The starting design was a 65-residue minibinder with two helices, modelled against a phage head spike fiber domain-containing protein from Lactobacillus. All structures and binding outcomes described here were computed, not measured.

Target sequence: MRLFGGGEEFAKKKDVVNPNLFVGSKDFTGNWINMALVQQKDKYLDFTAICNVRPWNGIAQYIVVNKGDTFTASAYVKADAGFSFRWYVTLNADGEAGYKKVDVNPSSAAINGTGNWQKTSITFTVTGDSGAIKPRLEGDGSKSFWVAGMKLERGTVATPWCPAYSDYAMKSDLDALRAEIEQLKQK

Starting design: EFDPSDYDDPRVRALALNAREVLENRLEAVDGPEFAGFSDEDKERLKQKARAITRRGFDGEAARL

The binder's first helix lay across target loops, with N18 against target I33 and Y62, and R26 hydrogen-bonded to target T29, G30 and N31. The second helix and connecting loop followed the target's helical C-terminal region. There, binder F35, F38, L46 and I53 covered nonpolar side chains from target L174 to L184, bordered by salt bridges.

## Design 1: E61->S

E61->S, in the second helix, was predicted to be neutral. The glutamate had rested on target V64 and hydrogen-bonded to its backbone, whereas serine only grazed target V23, Q61 and Y62. The lost contacts apparently contributed little. The starting sequence remained the working design.

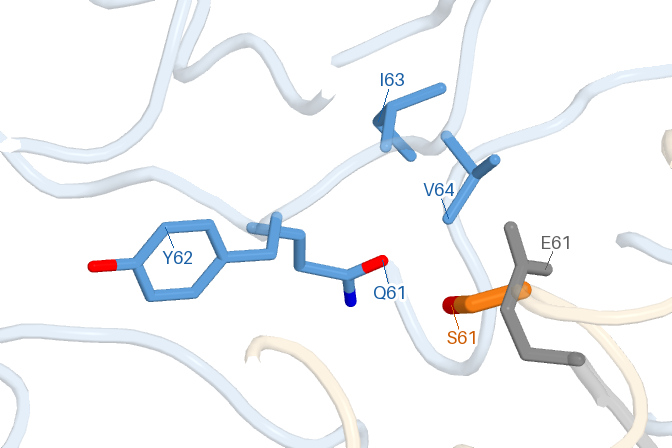
E61->S near target Q61, Y62 and V64, with the old side chain gray, the new one orange and target residues blue. These views use one predicted model apiece and draw its polar contacts as dashes; the discussion ignores those that don't recur across predictions.

## Design 2: P10->H and T54->L

Combining P10->H in the first helix with T54->L in the second gave a poorer predicted binder, which was dropped. P10 had touched target D94, and the T54 backbone had hydrogen-bonded to target N31. The design could not be placed reliably on the target, leaving the cause unresolved.

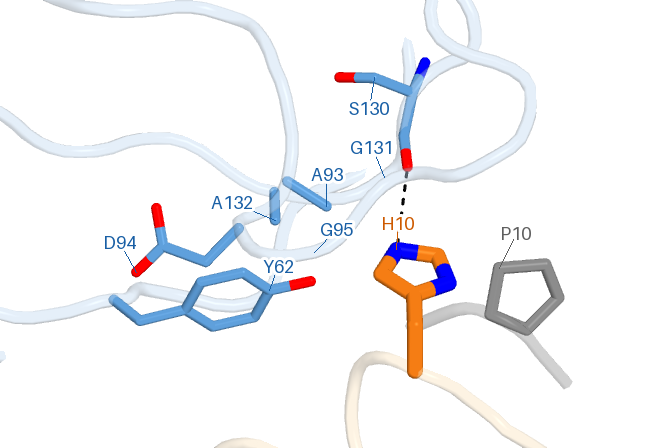
P10->H near target D94, G95 and G131.

## Design 3: G60->L

G60->L, in the second helix, was predicted to boost binding greatly. Glycine had made no stable contact, while leucine reached target S166, A169 and M170. Covering this largely nonpolar patch probably explained the gain. Binder I53 also picked up target M170 and D173, and binder E61 moved its hydrogen bond from target V64 to S166. This became the working design.

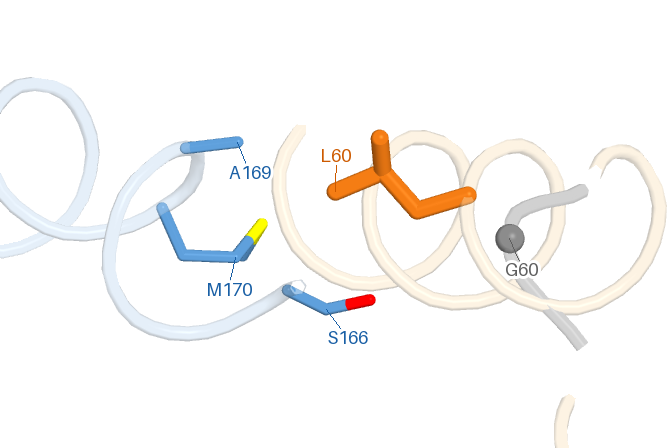
G60->L with target S166, A169 and M170.

## Design 4: N18->F and I53->N

With N18->F and I53->N, predicted binding was much weaker, and neither edit was kept. N18 had hydrogen-bonded to the target backbone at N31 and Y62, and I53 had lain against target M170, D173 and L174. No dependable binding arrangement emerged. Losing a hydrogen-bonding side chain from the first helix or a nonpolar one from the second could each have contributed.

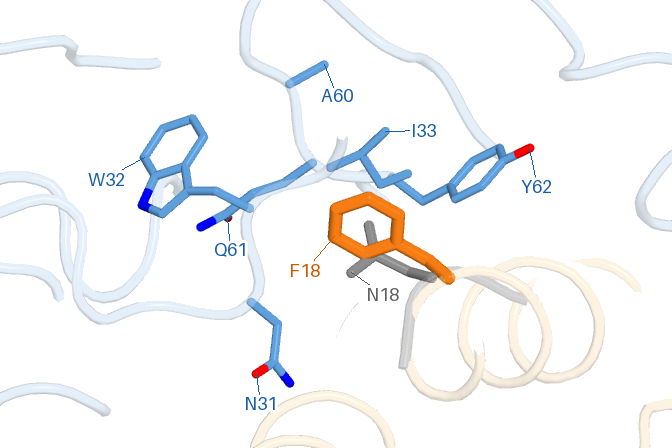
N18->F laid onto the earlier design's pose, beside target N31, I33 and Y62.

## Design 5: I53->K and T54->Q

The adjacent edits I53->K and T54->Q were computed to be highly unfavorable and were discarded. The binder's position became uncertain. Lysine plausibly suited target M170 and L174 less well than isoleucine had, but its effect could not be separated from the edit at position 54, beside target N31.

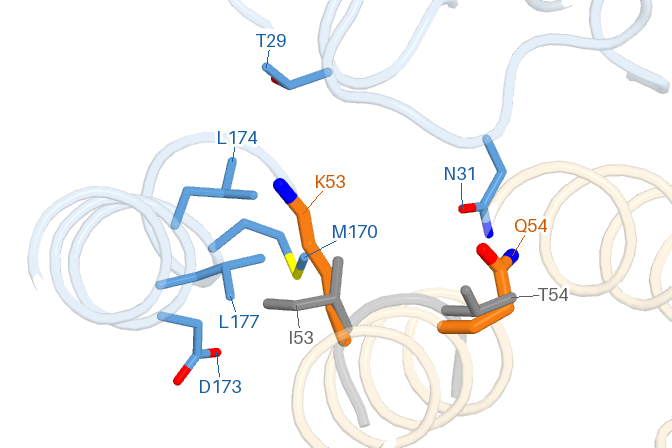
I53->K and T54->Q laid onto the earlier design's pose, with target N31, M170, D173 and L174.

## Design 6: E34->S and F58->M

E34->S in the connecting loop and F58->M in the second helix were together predicted to diminish binding sharply, and were not retained. E34 had formed a salt bridge with target K185, which serine cannot make. F58 had only brushed target N31, so its role may have been within the binder's own fold. Without a reliable complex, both explanations remained tentative.

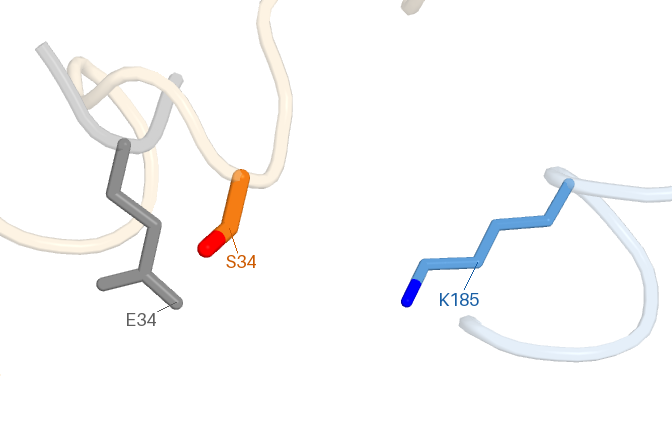
E34->S beside target K185.

## Design 7: G57->F

G57->F, in the second helix, produced a far poorer predicted binder, and glycine was kept. It had lightly touched target N31 and M170, where the loop and helical surfaces meet. There was probably no room for an aromatic ring, although the new design's placement was too uncertain to show a clash.

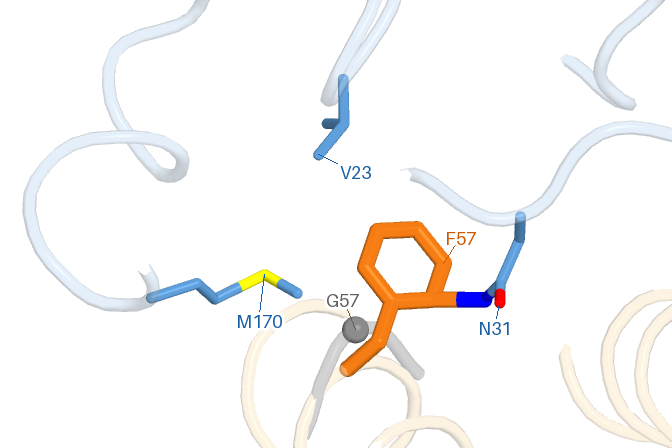
G57->F with target V23, N31 and M170.

## Design 8: V22->G

V22->G, in the first helix, was predicted to be beneficial. Valine had pressed against target N31 and W32, while glycine scarcely reached N31. Binder L17, N18 and F35 gained contacts with target Y62, Q61 and I181, respectively. Meanwhile N18 lost its hydrogen bond to target N31 and its contact with I33, and binder N25 left target A36. Glycine usually destabilizes helices, but removing bulk here may have let the helix settle differently against the loops. The edit joined G60->L in the working design.

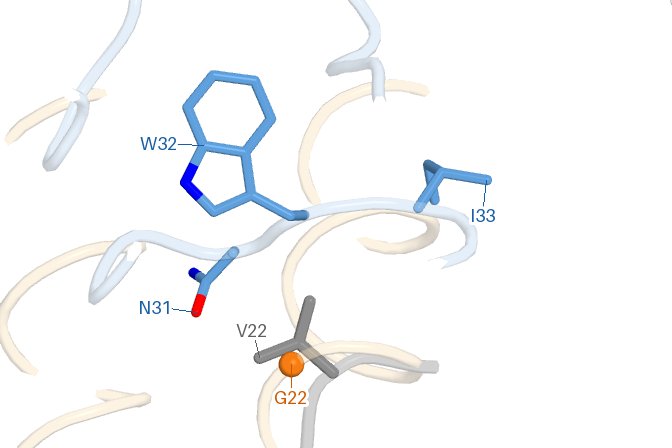
V22->G beside target N31, W32 and I33.

## Design 9: R13->K

R13->K left predicted binding essentially unchanged and was not adopted. Both positively charged side chains reached from the first helix to target A97, consistent with a conservative exchange. The backbone of binder R11 lost its hydrogen bond to target Y99 at no evident net cost.

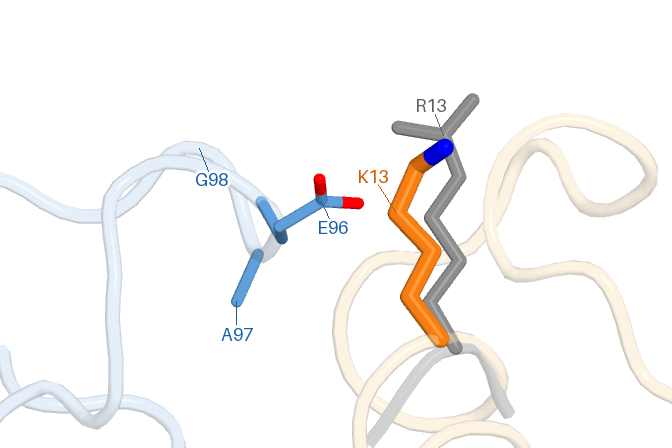
R13->K with target E96, A97 and G98.

## Design 10: R11->E and L60->M

R11->E with L60->M was predicted to be strongly deleterious, so the working design stood. In the first helix, glutamate still touched target V64, but the backbone hydrogen bond to target Y99 disappeared, as did the salt bridge from binder R20 to target E96. Methionine kept leucine's partners. These contacts pointed toward the charge reversal, though a cost from the more flexible methionine could not be excluded.

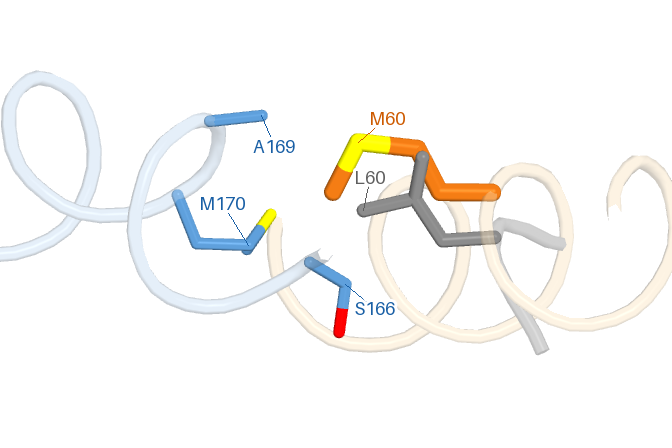
L60->M with target S166, A169 and M170.

## Design 11: R11->L and R20->T

Predicted binding was weaker after R11->L and R20->T, and both were dropped. Leucine contacted target V64, Y99 and G131 but lacked the backbone hydrogen bond to Y99. The short, uncharged threonine gave up the salt bridge to target E96, and binder L17 lost contact with that residue too. The lost polar interactions may have outweighed the added packing.

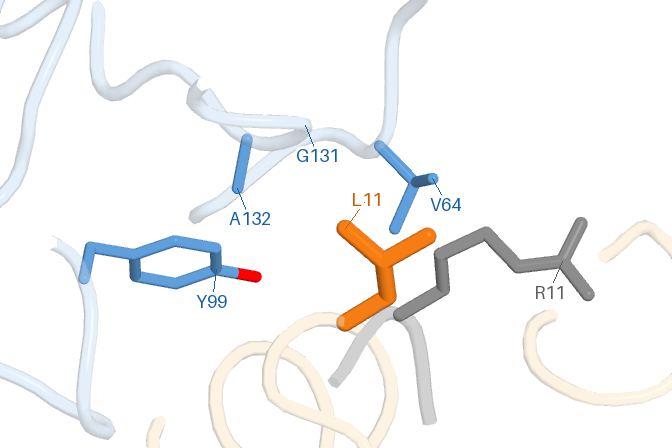
R11->L near target V64, Y99 and G131.

## Design 12: L15->I and L17->I

The first-helix edits L15->I and L17->I gave a better predicted binder. Position 15 largely withdrew from target V64, while position 17 kept target Y62 and exchanged E96 for I33, a more natural partner for a nonpolar side chain. Binder N25 regained target A36 and hydrogen-bonded to its backbone. A better fit along the helix seemed likely, but neither edit was tested alone. Both entered the working design.

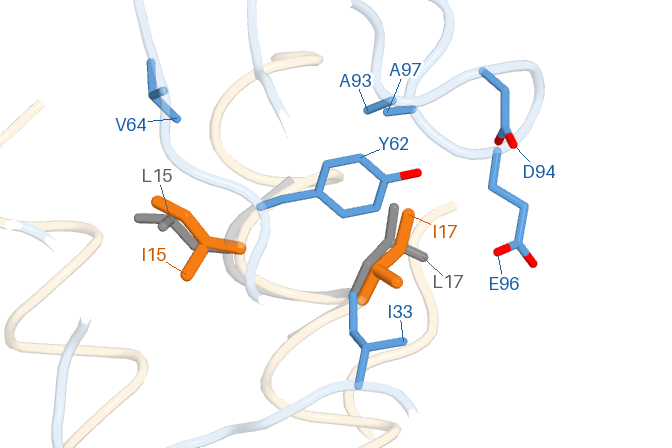
L15->I and L17->I with target I33, Y62, V64 and E96.

## Design 13: P10->R

P10->R was computed to be neutral and was not carried forward. Arginine kept proline's contact with target Y99, touched target G98 and hydrogen-bonded to its backbone, and formed a salt bridge with target D129. The cost of ordering and desolvating a long, charged side chain may have offset these additions.

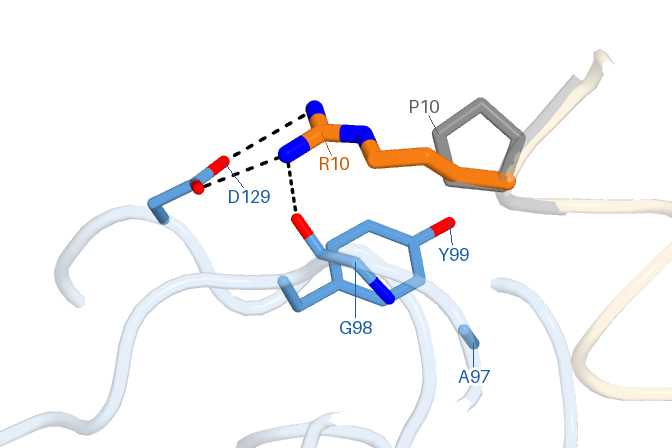
P10->R with target G98, Y99 and D129.

## Design 14: R11->Q and D42->W

Together, R11->Q and D42->W were computed to be unfavorable and were set aside. Glutamine preserved arginine's contacts and added hydrogen bonds to the target backbone at V65 and G131. In the second helix, tryptophan stayed on target L184 but lost the salt bridge to K187. Binder R56 gained a hydrogen bond to target A169, while binder I53 lost target M170. Removing either charge could have been responsible.

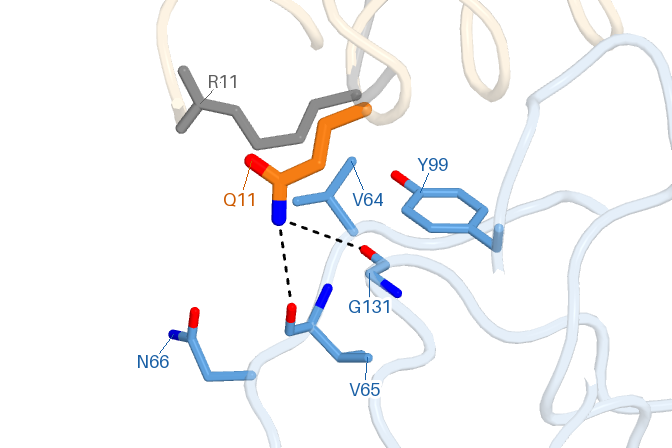
R11->Q near target V64, V65, Y99 and G131.

## Design 15: N18->F

On its own, N18->F made predicted binding much weaker, and asparagine was retained. It had sat among target N31, Q61 and Y62, hydrogen-bonded to the Y62 backbone. As in design 4, no trustworthy complex resulted, suggesting that this site suited a compact polar side chain much better than a bulky ring.

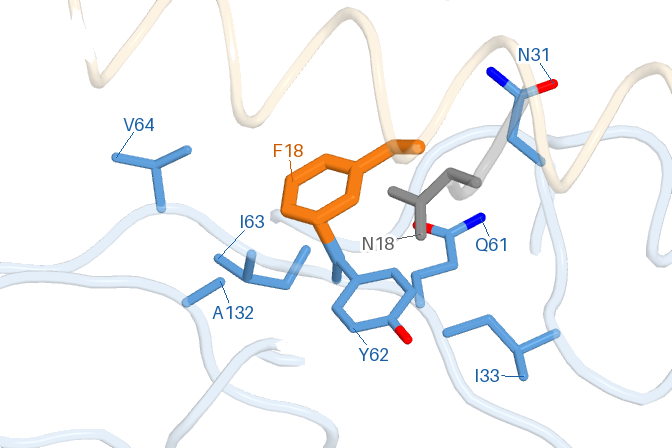
N18->F with target N31, I33, Q61 and Y62.

## Design 16: R45->K

R45->K, in the second helix, made no appreciable difference to predicted binding and was not kept. Both side chains only skimmed target E180, so an exchange that preserved the charge probably had little to disturb.

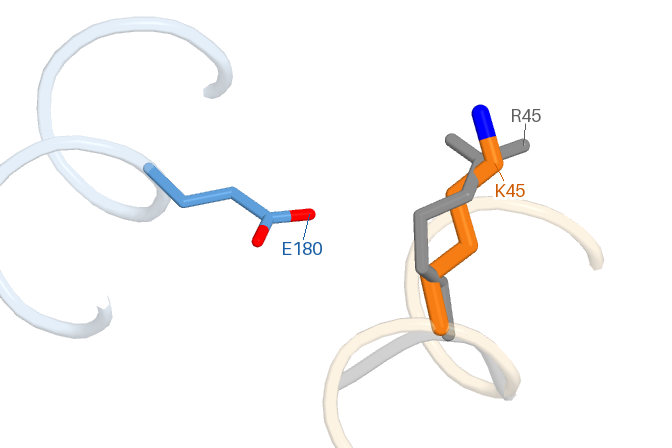
R45->K beside target E180.

## The final design and the target's preferences

Design 12 was the best overall and a far better predicted binder than the start, with a confidently modelled interface. It carried L15->I, L17->I, V22->G and G60->L.

Final design: EFDPSDYDDPRVRAIAINAREGLENRLEAVDGPEFAGFSDEDKERLKQKARAITRRGFDLEAARL

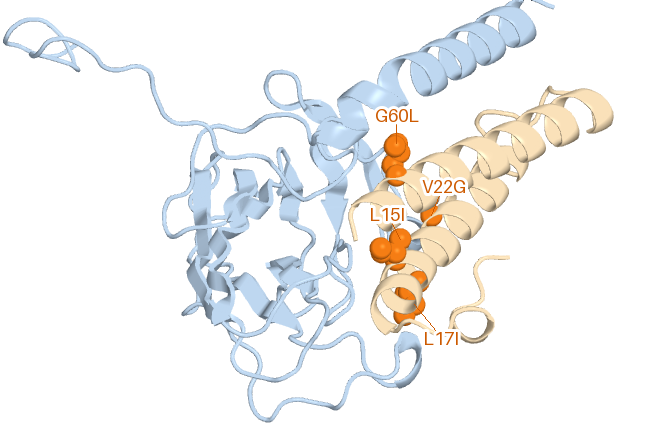
The whole final complex, with the target pale blue, the binder pale orange and side chains that differ from the start as orange spheres.

The predictions favored a binder that spanned two target surfaces. Along the helical region, they favored nonpolar side chains, most clearly binder L60 on target S166, A169 and M170. Binder I53, F35, F38 and L46 continued that strip, bordered by salt bridges from binder E34, D42, K49 and R56. Against the loops, they favored a compact hydrogen-bonding residue at binder position 18, minimal bulk at 22 and the isoleucine pair at 15 and 17, with I17 on target I33 and Y62. Binder R26, never edited, kept its hydrogen bonds to target T29, G30 and N31.

The clearest edits to avoid were phenylalanines at binder positions 18 and 57. Polar replacements for I53, replacement of T54, and loss of the original charge at R11, R20, E34 or D42 also accompanied weaker predicted binding, though always alongside a second edit. Extra polar contacts at binder position 10 brought no predicted benefit, and the largest gain came from covering an unused nonpolar patch on the target.